# Designing a minibinder for an AttH domain-containing protein

The target is an AttH domain-containing protein from Alphaproteobacteria.

Target sequence: MRTASRLQLSRRTLIGGGLALGGIALAPALPAAAADEPDGSTRQQLGTPVYVDTTKDLASHTNTFLESWYINAAFESGGKILGFEWHQGITPMGSSTEFLVMNATVDVWRPYAAAEAMSAKVGASTTEMHVYSSIGALSGDRSEMRFKAVNGNNSVDVVMRPQAAELYNGTTGLLPFLGTDSYEFAFPNMLTKGTITIDGVVHAVNSDAVWFDRQWGIAAGLTPADLQRNAAVVNQAHWTWLGLSFGEGNRSAISFWDVMGQDNRWTFLTYLADNGLQTNVDARIEYQKVWTSNATGQKYPGLVYITAPKLDLELVLTAMMSRPEFVYPVGQGHNGGQSLCRVSGHLGKTRIESHALLEMIGGIVA

Starting binder: MKTEKLTLPFEFGGEEYELEYDLEVRDPSEEQLEQIKKIAQPLLEFIVESQEPDMDIEELQESAKSFLKLFLSMMGLER

A model of the two together, with the target as the first chain:
């Protein structure tokens, strides 16, 4: 009899931009009670056990349904508000890539999205962080990362330095979503320098608010039935996600997301304080000034409120782009957007005034 | 949206077959169709290899089409 461990499992296929946070596994949430000792680089942060190693887990995982590496940035350059985003997702069947540059000051949106079969030029290393596609690559380690991508006259070429204060989503790096598990951590305030080119015009990148996000799902269950179940859940799920750094030196951060599918909803916010304390709290989101894409029929907000009362957190996100939607080149399925927003509000007495990308996948629920 | 036809060869029970798959796409380029075939072919082989050797060929083909539809839609490669 054939088994799921045959050679085909070493071939990976592409997942489109609908998996920017990846890791929505269909398996019921399972306590990781059998885990011995987590790797200890930053474990024991303020007494919270961790289930991820922010050094080793930068490399690709074998035997996972899907995984991703994600970078976003919103920053000032030469009096303009610019941004970029990179997402590379990997499944056993292939790789997906999103690459985006934008100038929010003049409403310029330059997306790329493609799915690619695994090859010598498309994949990820299992021994170090090196993730590559036909148009770009991310490499390095937790002390320094290099990212370069080129889409015609639009490109990014930067060096990024993660800071020691990493964010563990769910406070442990293991998060339950809609009855499933995933693993996620971030370096929320990478010191980043280099260039961004938009329509052939080169701009400087010099920012300490660039966000790196690493995500992967539970490794078990790579049978055809498991893959079918996992794909069905992802096809039905849609979400909003925000990574935001703020405060003195941008050392405080939140990771917020609101996931919906199959009549279920999970909303959660992880807060990293500037002293390294992390908490996971309930949060709420309100969508306003909704517009409908002529290309896809999906709905997106122009104005968003996020609140978390236990932190005295209130945020207002105002979209600066008119049409921040990826329309996948061949399919109309799980389209999404990366909305560069002006952010204002507070957490307790700490005032927040900044810019960030709001990720929205599959549109909002009407 | 248009329906594009993909023909995917496979072997089952020592015999050679072709799966005729109806792909729901929007104006694909030749290069995009080639990437879809490169992704779809290993998926087809994976599902075929996981079936009992005496499974009815018409049932196998319908199961394979259902599997391909779901997974390619997840990847944004078709509707």
């Amino acid at each position: 009899m054939r088994t799921a461990s045959r050679l085909q499992l070493s071939r990976r296929t592409l997942i489109g931009g609908g998996l920017a946070l990846g890791g929505i596994a269909l398996a019921p949430a399972l306590p990781a009670a059998a885990a011995d000792e987590p790797d200890g680089s930053t474990r024991q942060q303020l007494g919270t056990p961790v289930y991820v190693d922010t050094t080793k887990d930068l490399a690709s995982h074998t035997n996972t349904f899907l995984e991703s590496w994600y970078i976003n940035a919103a920053f000032e350059s030469g009096g303009k508000i610019l941004g970029f985003e990179w997402h590379q997702g990997i499944t056993p069947m292939g790789s997906s890539t999103e690459f985006l540059v934008m100038n929010a000051t003049v409403d310029v949106w330059r997306p790329y999205a493609a799915a690619e079969a695994m090859s010598a030029k498309v994949g990820a290393s299992t021994t170090e962080m090196h993730v590559y596609s036909s148009i770009g690559a991310l490499s390095g380690d937790r002390s320094e990362m290099r990212f370069k991508a080129v889409n015609g006259n639009n490109s990014v070429d930067v060096v990024m330095r993660p800071q020691a204060a990493e964010l563990y989503n769910g406070t442990t790096g293991l998060l339950p979503f809609l009855g499933t598990d995933s693993y996620e951590f971030a370096f929320p305030n990478m010191l980043t320098k280099g260039t961004i080119t938009i329509d052939g015009v080169v701009h400087a990148v010099n920012s300490d608010a660039v966000w790196f996000d690493r995500q992967w799902g539970i490794a078990a269950g790579l049978t055809p039935a498991d893959l079918q179940r996992n794909a069905a859940v992802v096809n039905q799920a849609h979400w909003t996600w925000l990574g935001l750094s703020f405060g003195e030196g941008n050392r405080s951060a939140i990771s917020f997301w609101d996931v919906m599918g199959q009549d279920n909803r999970w909303t959660f916010l992880t807060y990293l304080a500037d002293n390294g304390l992390q908490t996971n709290v309930d949060a709420r989101i309100e969508y306003q000034k909704v517009w409908t894409s002529n290309a896809t029929g999906q709905k997106y907000p122009g104005l968003v409120y996020i609140t978390a009362p236990k932190l005295d957190l209130e945020l207002v996100l105002t979209a600066m782009m008119s049409r921040p939607e990826f329309v996948y080149p061949v399919g109309q399925g799980h389209n999404g957007g990366q909305s560069l927003c002006r952010v204002s509000g507070h957490l307790g007495k700490t005032r927040i005034e900044s810019h960030a990308l709001l990720e929205m996948i599959g549109g909002i629920v009407a | 949206m248009k329906t594009e036809k993909l023909t995917l060869p496979f072997e089952f029970g020592g015999e050679e077959y072709e799966l005729e798959y109806d792909l729901e796409v929007r104006d694909p380029s030749e290069e995009q169709l080639e990437q879809i075939k490169k992704i779809a072919q290993p998926l087809l082989e994976f599902i075929v290899e996981s079936q009992e050797p005496d499974m009815d060929i018409e049932e196998l083909q319908e199961s394979a089409k259902s599997f391909l539809k779901l997974f390619l839609s997840m990847m944004g490669l078709e509707r």

All structures and effects on binding here are a prediction model's estimates, presumably sensible but never measured.

## Mutant 1

How does the binder fare with isoleucine in place of Glu49, arginine in place of Ser50, histidine in place of Leu70 and proline in place of Glu78? Glu49 forms a salt bridge with target Arg6, Ser50 meets target Pro224, Leu70 contacts target Gln228 and Asn235, and Glu78 grazes a target loop.

The set is computed to be strongly unfavorable, so the starting design remains the reference. No reliable pose emerges. The loss of a charge pair or crowding near Pro224 could contribute.

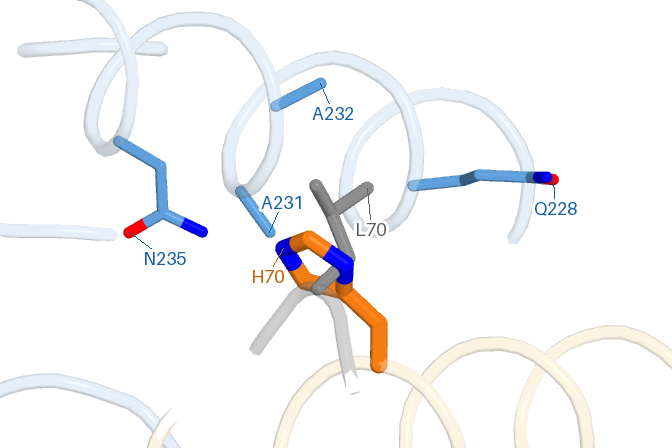
Histidine in place of Leu70 near target Gln228 and Asn235, with the old side chain gray, the new one orange and target residues blue. Each close-up shows one of several predicted models, with close polar atoms joined by dashes; the text counts only contacts that most of the models share.

## Mutant 2

What about lysine in place of binder Leu43, arginine in place of Glu49, isoleucine in place of Leu70 and valine in place of Met75? The originals touch target Met93, Arg6, Gln228 and Leu14, respectively.

This mutant is computed to be far less favorable than the reference, and its placement is uncertain. Lysine may sit poorly against nonpolar Met93, and arginine may repel Arg6, but neither is tested alone.

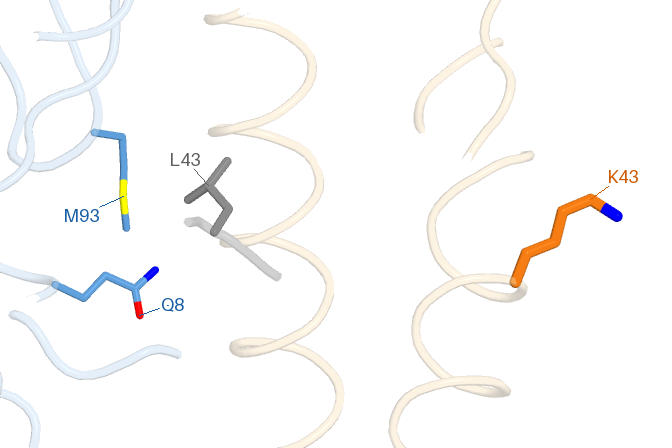
Lysine in place of Leu43, overlaid on the reference pose near target Gln8 and Met93.

## Mutant 3

What does phenylalanine in place of Glu78 do? This binder loop residue only brushes target Gly331, Gln332 and Gly333.

The substitution is computed to be favorable and enters the reference. The binder shifts, and Phe78 settles against target Leu66, Gly89, Thr91 and Ser96. A flat, nonpolar ring probably suits this uncharged strand surface better than a carboxylate, which is costly to remove from water.

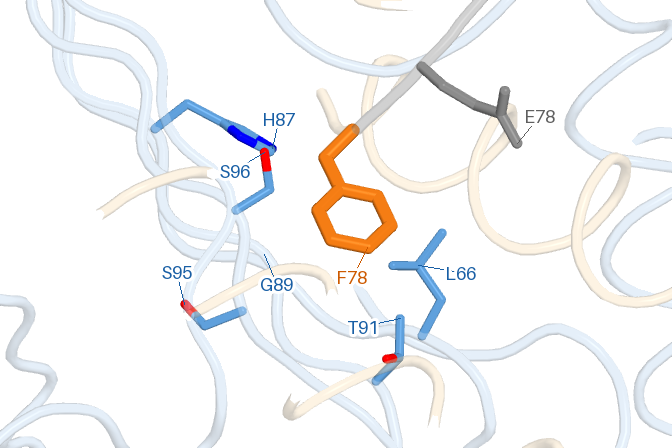
Phenylalanine in place of Glu78 among target Leu66, Gly89, Thr91 and Ser96, with the old binder overlaid on the new pose.

## Mutant 4

What follows from lysine in place of binder Leu43, glutamate in place of Ser50, alanine in place of Gly76 and phenylalanine in place of Leu77? The first two originals contact target Met93 and Pro224, Gly76 skims target Val330, and Leu77 rests on target Val234, Asn235 and His334.

Computed to be highly unfavorable, the combination is dropped. With no dependable pose, charge beside Met93 and excess bulk after the binder's second helix are only possible causes.

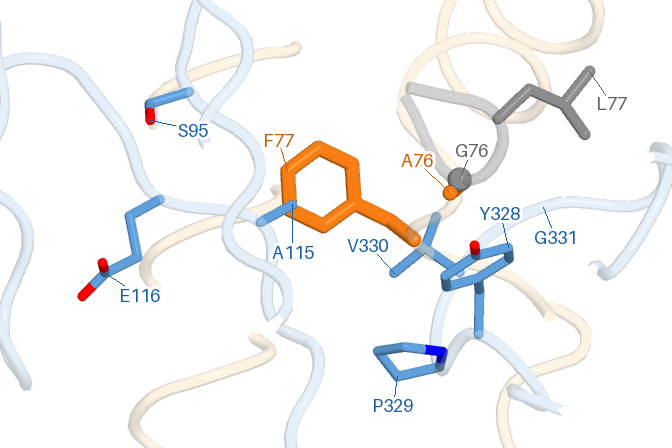
Phenylalanine in place of Leu77 and alanine in place of Gly76, overlaid on the reference pose near target Tyr328 and Val330.

## Mutant 5

How do asparagine in place of binder Ser73 and glycine in place of Leu77 compare? Ser73 lightly touches target Asn235 and Gln332, while Leu77 lies against target Val234, Asn235 and His334.

The pair is computed to be favorable, and both are kept. Asn73 hydrogen bonds to the backbone of target Gln332, while Gly77 makes little contact. The amide's longer reach or glycine's flexibility may help, though their effects cannot be separated.

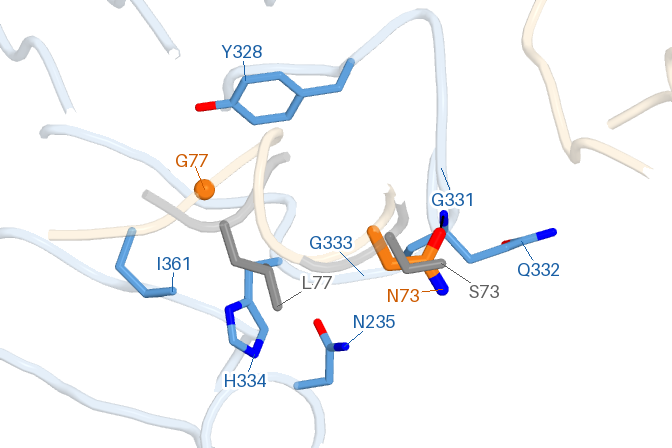
Glycine in place of Leu77 and asparagine in place of Ser73, near target Asn235, Gln332 and His334.

## Mutant 6

Does leucine in place of binder Arg26 matter? The arginine lies along target Val327 and Pro329 and hydrogen bonds to the backbones of Pro329 and Gly331.

The effect is computed to be about neutral, and the reference stands. Leucine loses the Gly331 bond but retains the Val327 contact and the backbone pairing with Pro329, which suggests the main chain does much of the work.

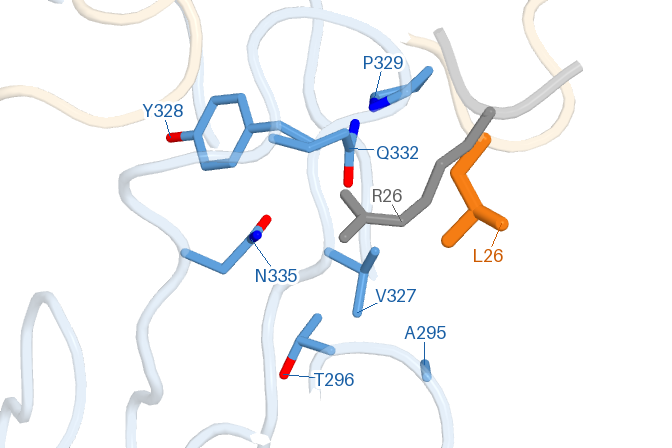
Leucine in place of Arg26 beside target Val327 and Pro329.

## Mutant 7

What happens with arginine in place of binder Gln35, alanine in place of Pro42, leucine in place of Glu45 and glutamate in place of Phe67? Gln35 touches target Glu116 and hydrogen bonds to the Ala117 backbone. Pro42 grazes target Met93, Glu45 has no lasting partner, and Phe67 covers target Leu227 and Gln228.

Together they are computed to be unfavorable, and the reference is unchanged. Arg35 meets target Ala114 without the backbone bond, and Glu67 hydrogen bonds to Gln228 but leaves Leu227. Either loss could matter.

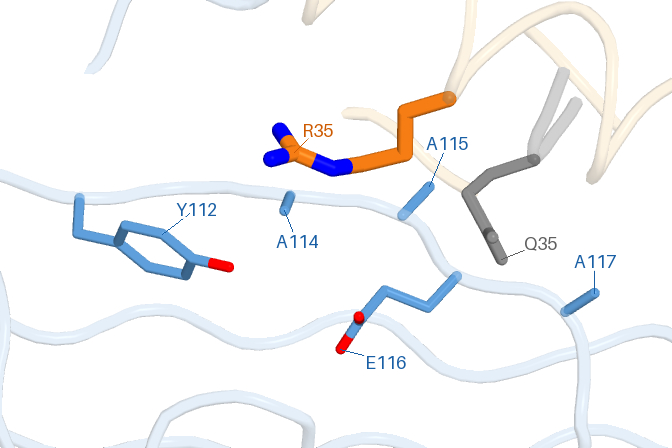
Arginine in place of Gln35 near target Ala114, Glu116 and Ala117.

## Mutant 8

What comes of glutamate in place of Pro28, a binder loop residue that skims target Pro329 and Val330?

It is computed to make little difference and is not adopted. Glu28 finds no steady partner. As the pose shifts, binder Gln32 trades target Pro329 for Ala114 and Ala115, so gains and losses may cancel.

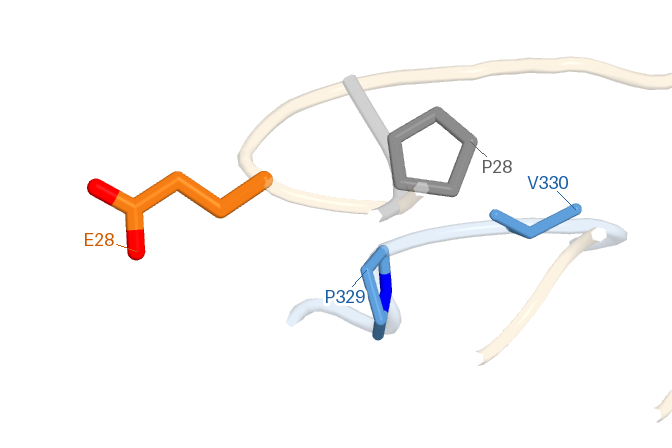
Glutamate in place of Pro28 near target Pro329 and Val330.

## Mutant 9

And valine in place of Ser63, which sits on the binder's second helix without consistently touching the target?

The computed outcome is essentially unchanged, so serine stays. Valine makes no stable contact either, probably because the position lies outside the interface.

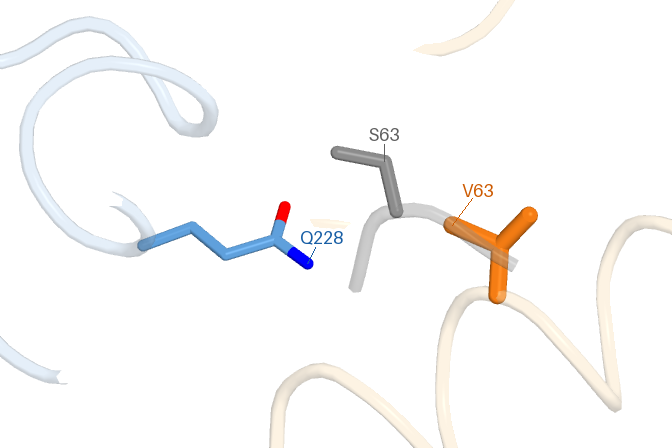
Valine in place of Ser63, shown with target Gln228.

## Mutant 10

How does alanine in place of Pro42 do alone? The proline, in the binder's first helix, scarcely reaches target Met93.

By itself, this substitution is computed to be favorable, and it joins the reference. Alanine hardly touches Met93 either, but binder Ile39 gains contact with target Gly94, and binder Phe71 with target Phe65. Restoring a backbone hydrogen bond donor plausibly steadies the helix. The setback in mutant 7 therefore likely came from its other substitutions.

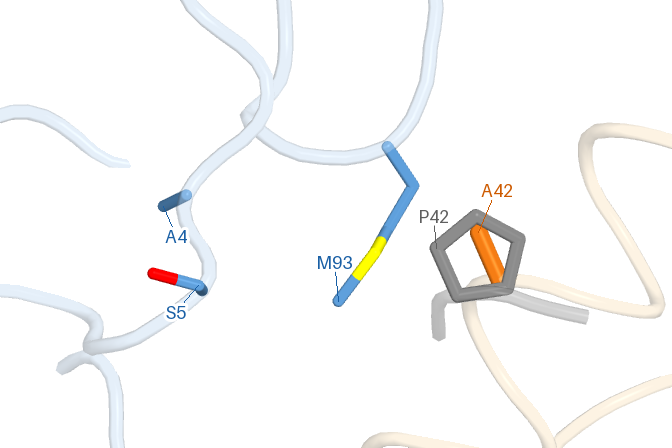
Alanine in place of Pro42 near target Ala4, Ser5 and Met93.

## Mutant 11

What is the effect of threonine in place of Val25, a binder strand residue at the fringe of target Pro329 and Gly331?

It is computed to be roughly neutral, and the reference keeps valine. Threonine only brushes target Pro329 and Val330. Both side chains are beta-branched and presumably fit the strand similarly.

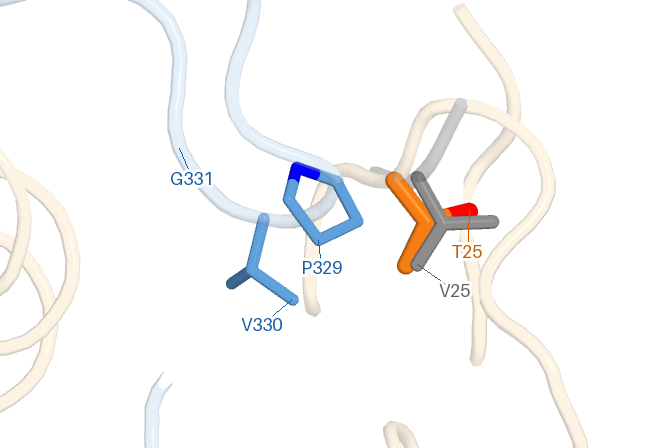
Threonine in place of Val25 near target Pro329, Val330 and Gly331.

## Mutant 12

What if the binder has phenylalanine in place of both Met1 and Leu23, histidine in place of Gln32 and alanine in place of Leu72? Met1 contacts target Gln332, Gln32 contacts target Pro329, and both leucines graze target Val330.

The mutant is computed to be very unfavorable and is discarded. Phe1 and His32 keep the old partners, and Phe23 and Ala72 touch little, so local contacts explain the result poorly. Binder Phe46 loses target Thr223 and Pro224, perhaps through altered packing within the binder.

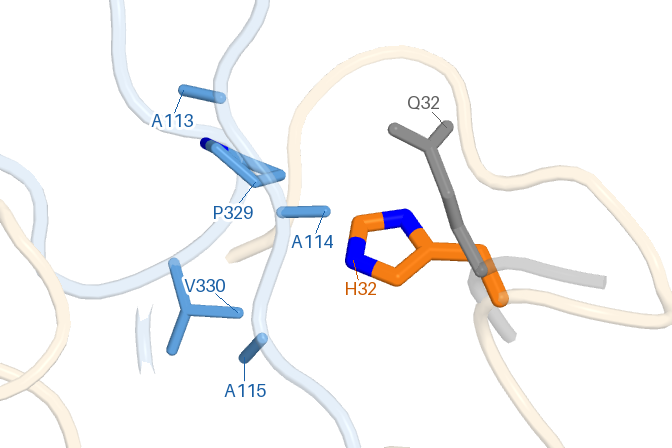
Histidine in place of Gln32 near target Ala114 and Pro329.

## Mutant 13

How does the binder respond to tyrosine in place of both Gln35 and Phe78? Gln35 bonds to the backbone of target Ala117, and Phe78 occupies the patch around target Leu66.

The pair is computed to be strongly unfavorable and is left behind. No trustworthy pose results. Tyr35 may forfeit the backbone bond, or the Tyr78 hydroxyl may fit its patch badly.

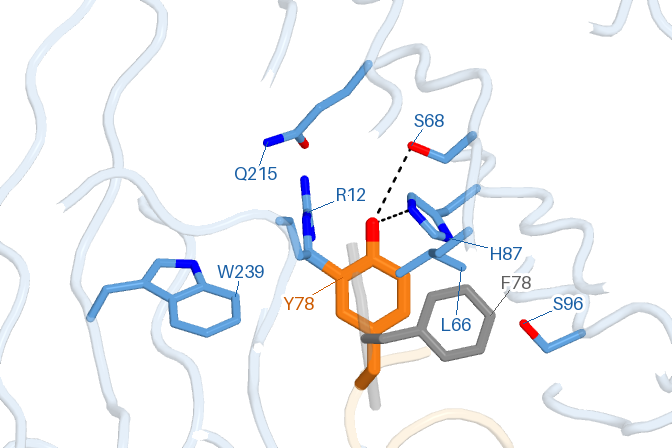
Tyrosine in place of Phe78, shown with target Leu66, His87 and Ser96.

## Mutant 14

What results from aspartate in place of binder Ser50, lysine in place of Ser63, valine in place of Phe67 and alanine in place of Leu70? Ser50 meets target Pro224, Ser63 has no regular partner, Phe67 meets target Gln228, and Leu70 contacts target Gln228, Ala232 and Asn235.

This set is computed to be favorable and becomes the reference. Asp50 stays on Pro224, Val67 touches Pro224 and Gln228, and Lys63 remains free. Ala70 keeps Gln228 and its backbone bond to Asn235. Binder Phe46 and Ile47 gain target Leu222 and Pro224, respectively. Smaller side chains may let the helices settle closer, though no single substitution can be credited.

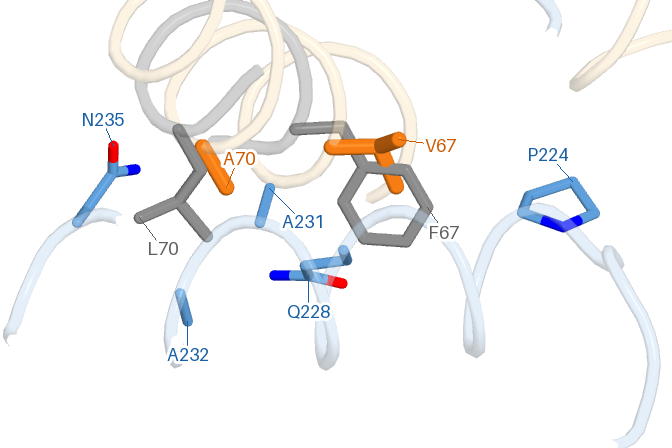
Alanine in place of Leu70 and valine in place of Phe67, near target Pro224, Gln228 and Asn235.

## Mutant 15

What do lysine in place of binder Gln61 and phenylalanine in place of Leu72 bring? Gln61 has no persistent target contact, and Leu72 just reaches target Val330.

They are computed to be about level with the reference, which is retained. Lys61 stays free, Phe72 rests on Val330, and binder Arg79 gains a salt bridge with target Glu184. Contacts lost at target Gly331 and Phe65 may offset these gains.

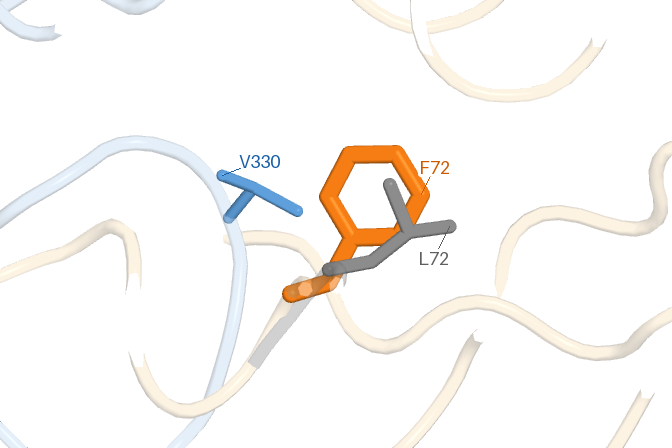
Phenylalanine in place of Leu72 beside target Val330.

## What does this target want from a binder?

The best design is mutant 14, computed to be far more favorable than the start, with a confidently predicted interface. It carries the new residues Ala42, Asp50, Lys63, Val67, Ala70, Asn73, Gly77 and Phe78.

Final binder: MKTEKLTLPFEFGGEEYELEYDLEVRDPSEEQLEQIKKIAQALLEFIVEDQEPDMDIEELQEKAKSVLKAFLNMMGGFR

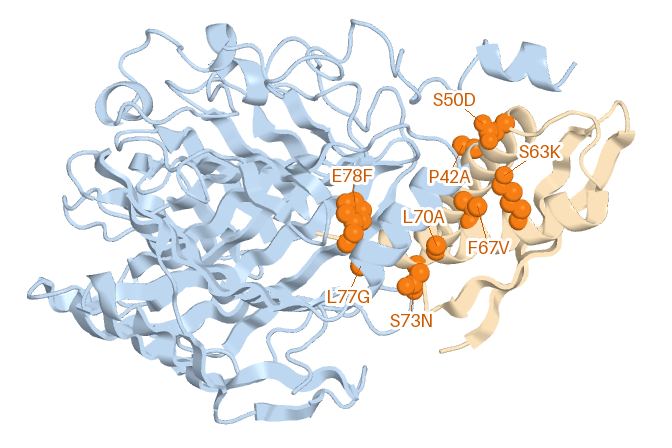
The final complex, with the target pale blue, the binder pale orange and side chains that differ from the start as orange spheres.

The predictions favor a largely nonpolar binding face. Binder Ile39, Leu43, Phe46 and Phe71 surround target Met93, binder Met74 meets target Phe65, and binder Phe78 covers the strands near target Leu66. Polar contacts complete it: binder Arg26, Gln35 and Asn73 bond to target backbone, and binder Arg79 pairs with target Glu359.

The clearest predicted gains come from phenylalanine at binder position 78 and alanine at 42, each tested alone. Smaller residues at 67, 70 and 77 are favored within combinations. The predictions argue against lysine at 43 and against replacing Gln35 or Glu49, although these warnings rest only on mutants with several substitutions.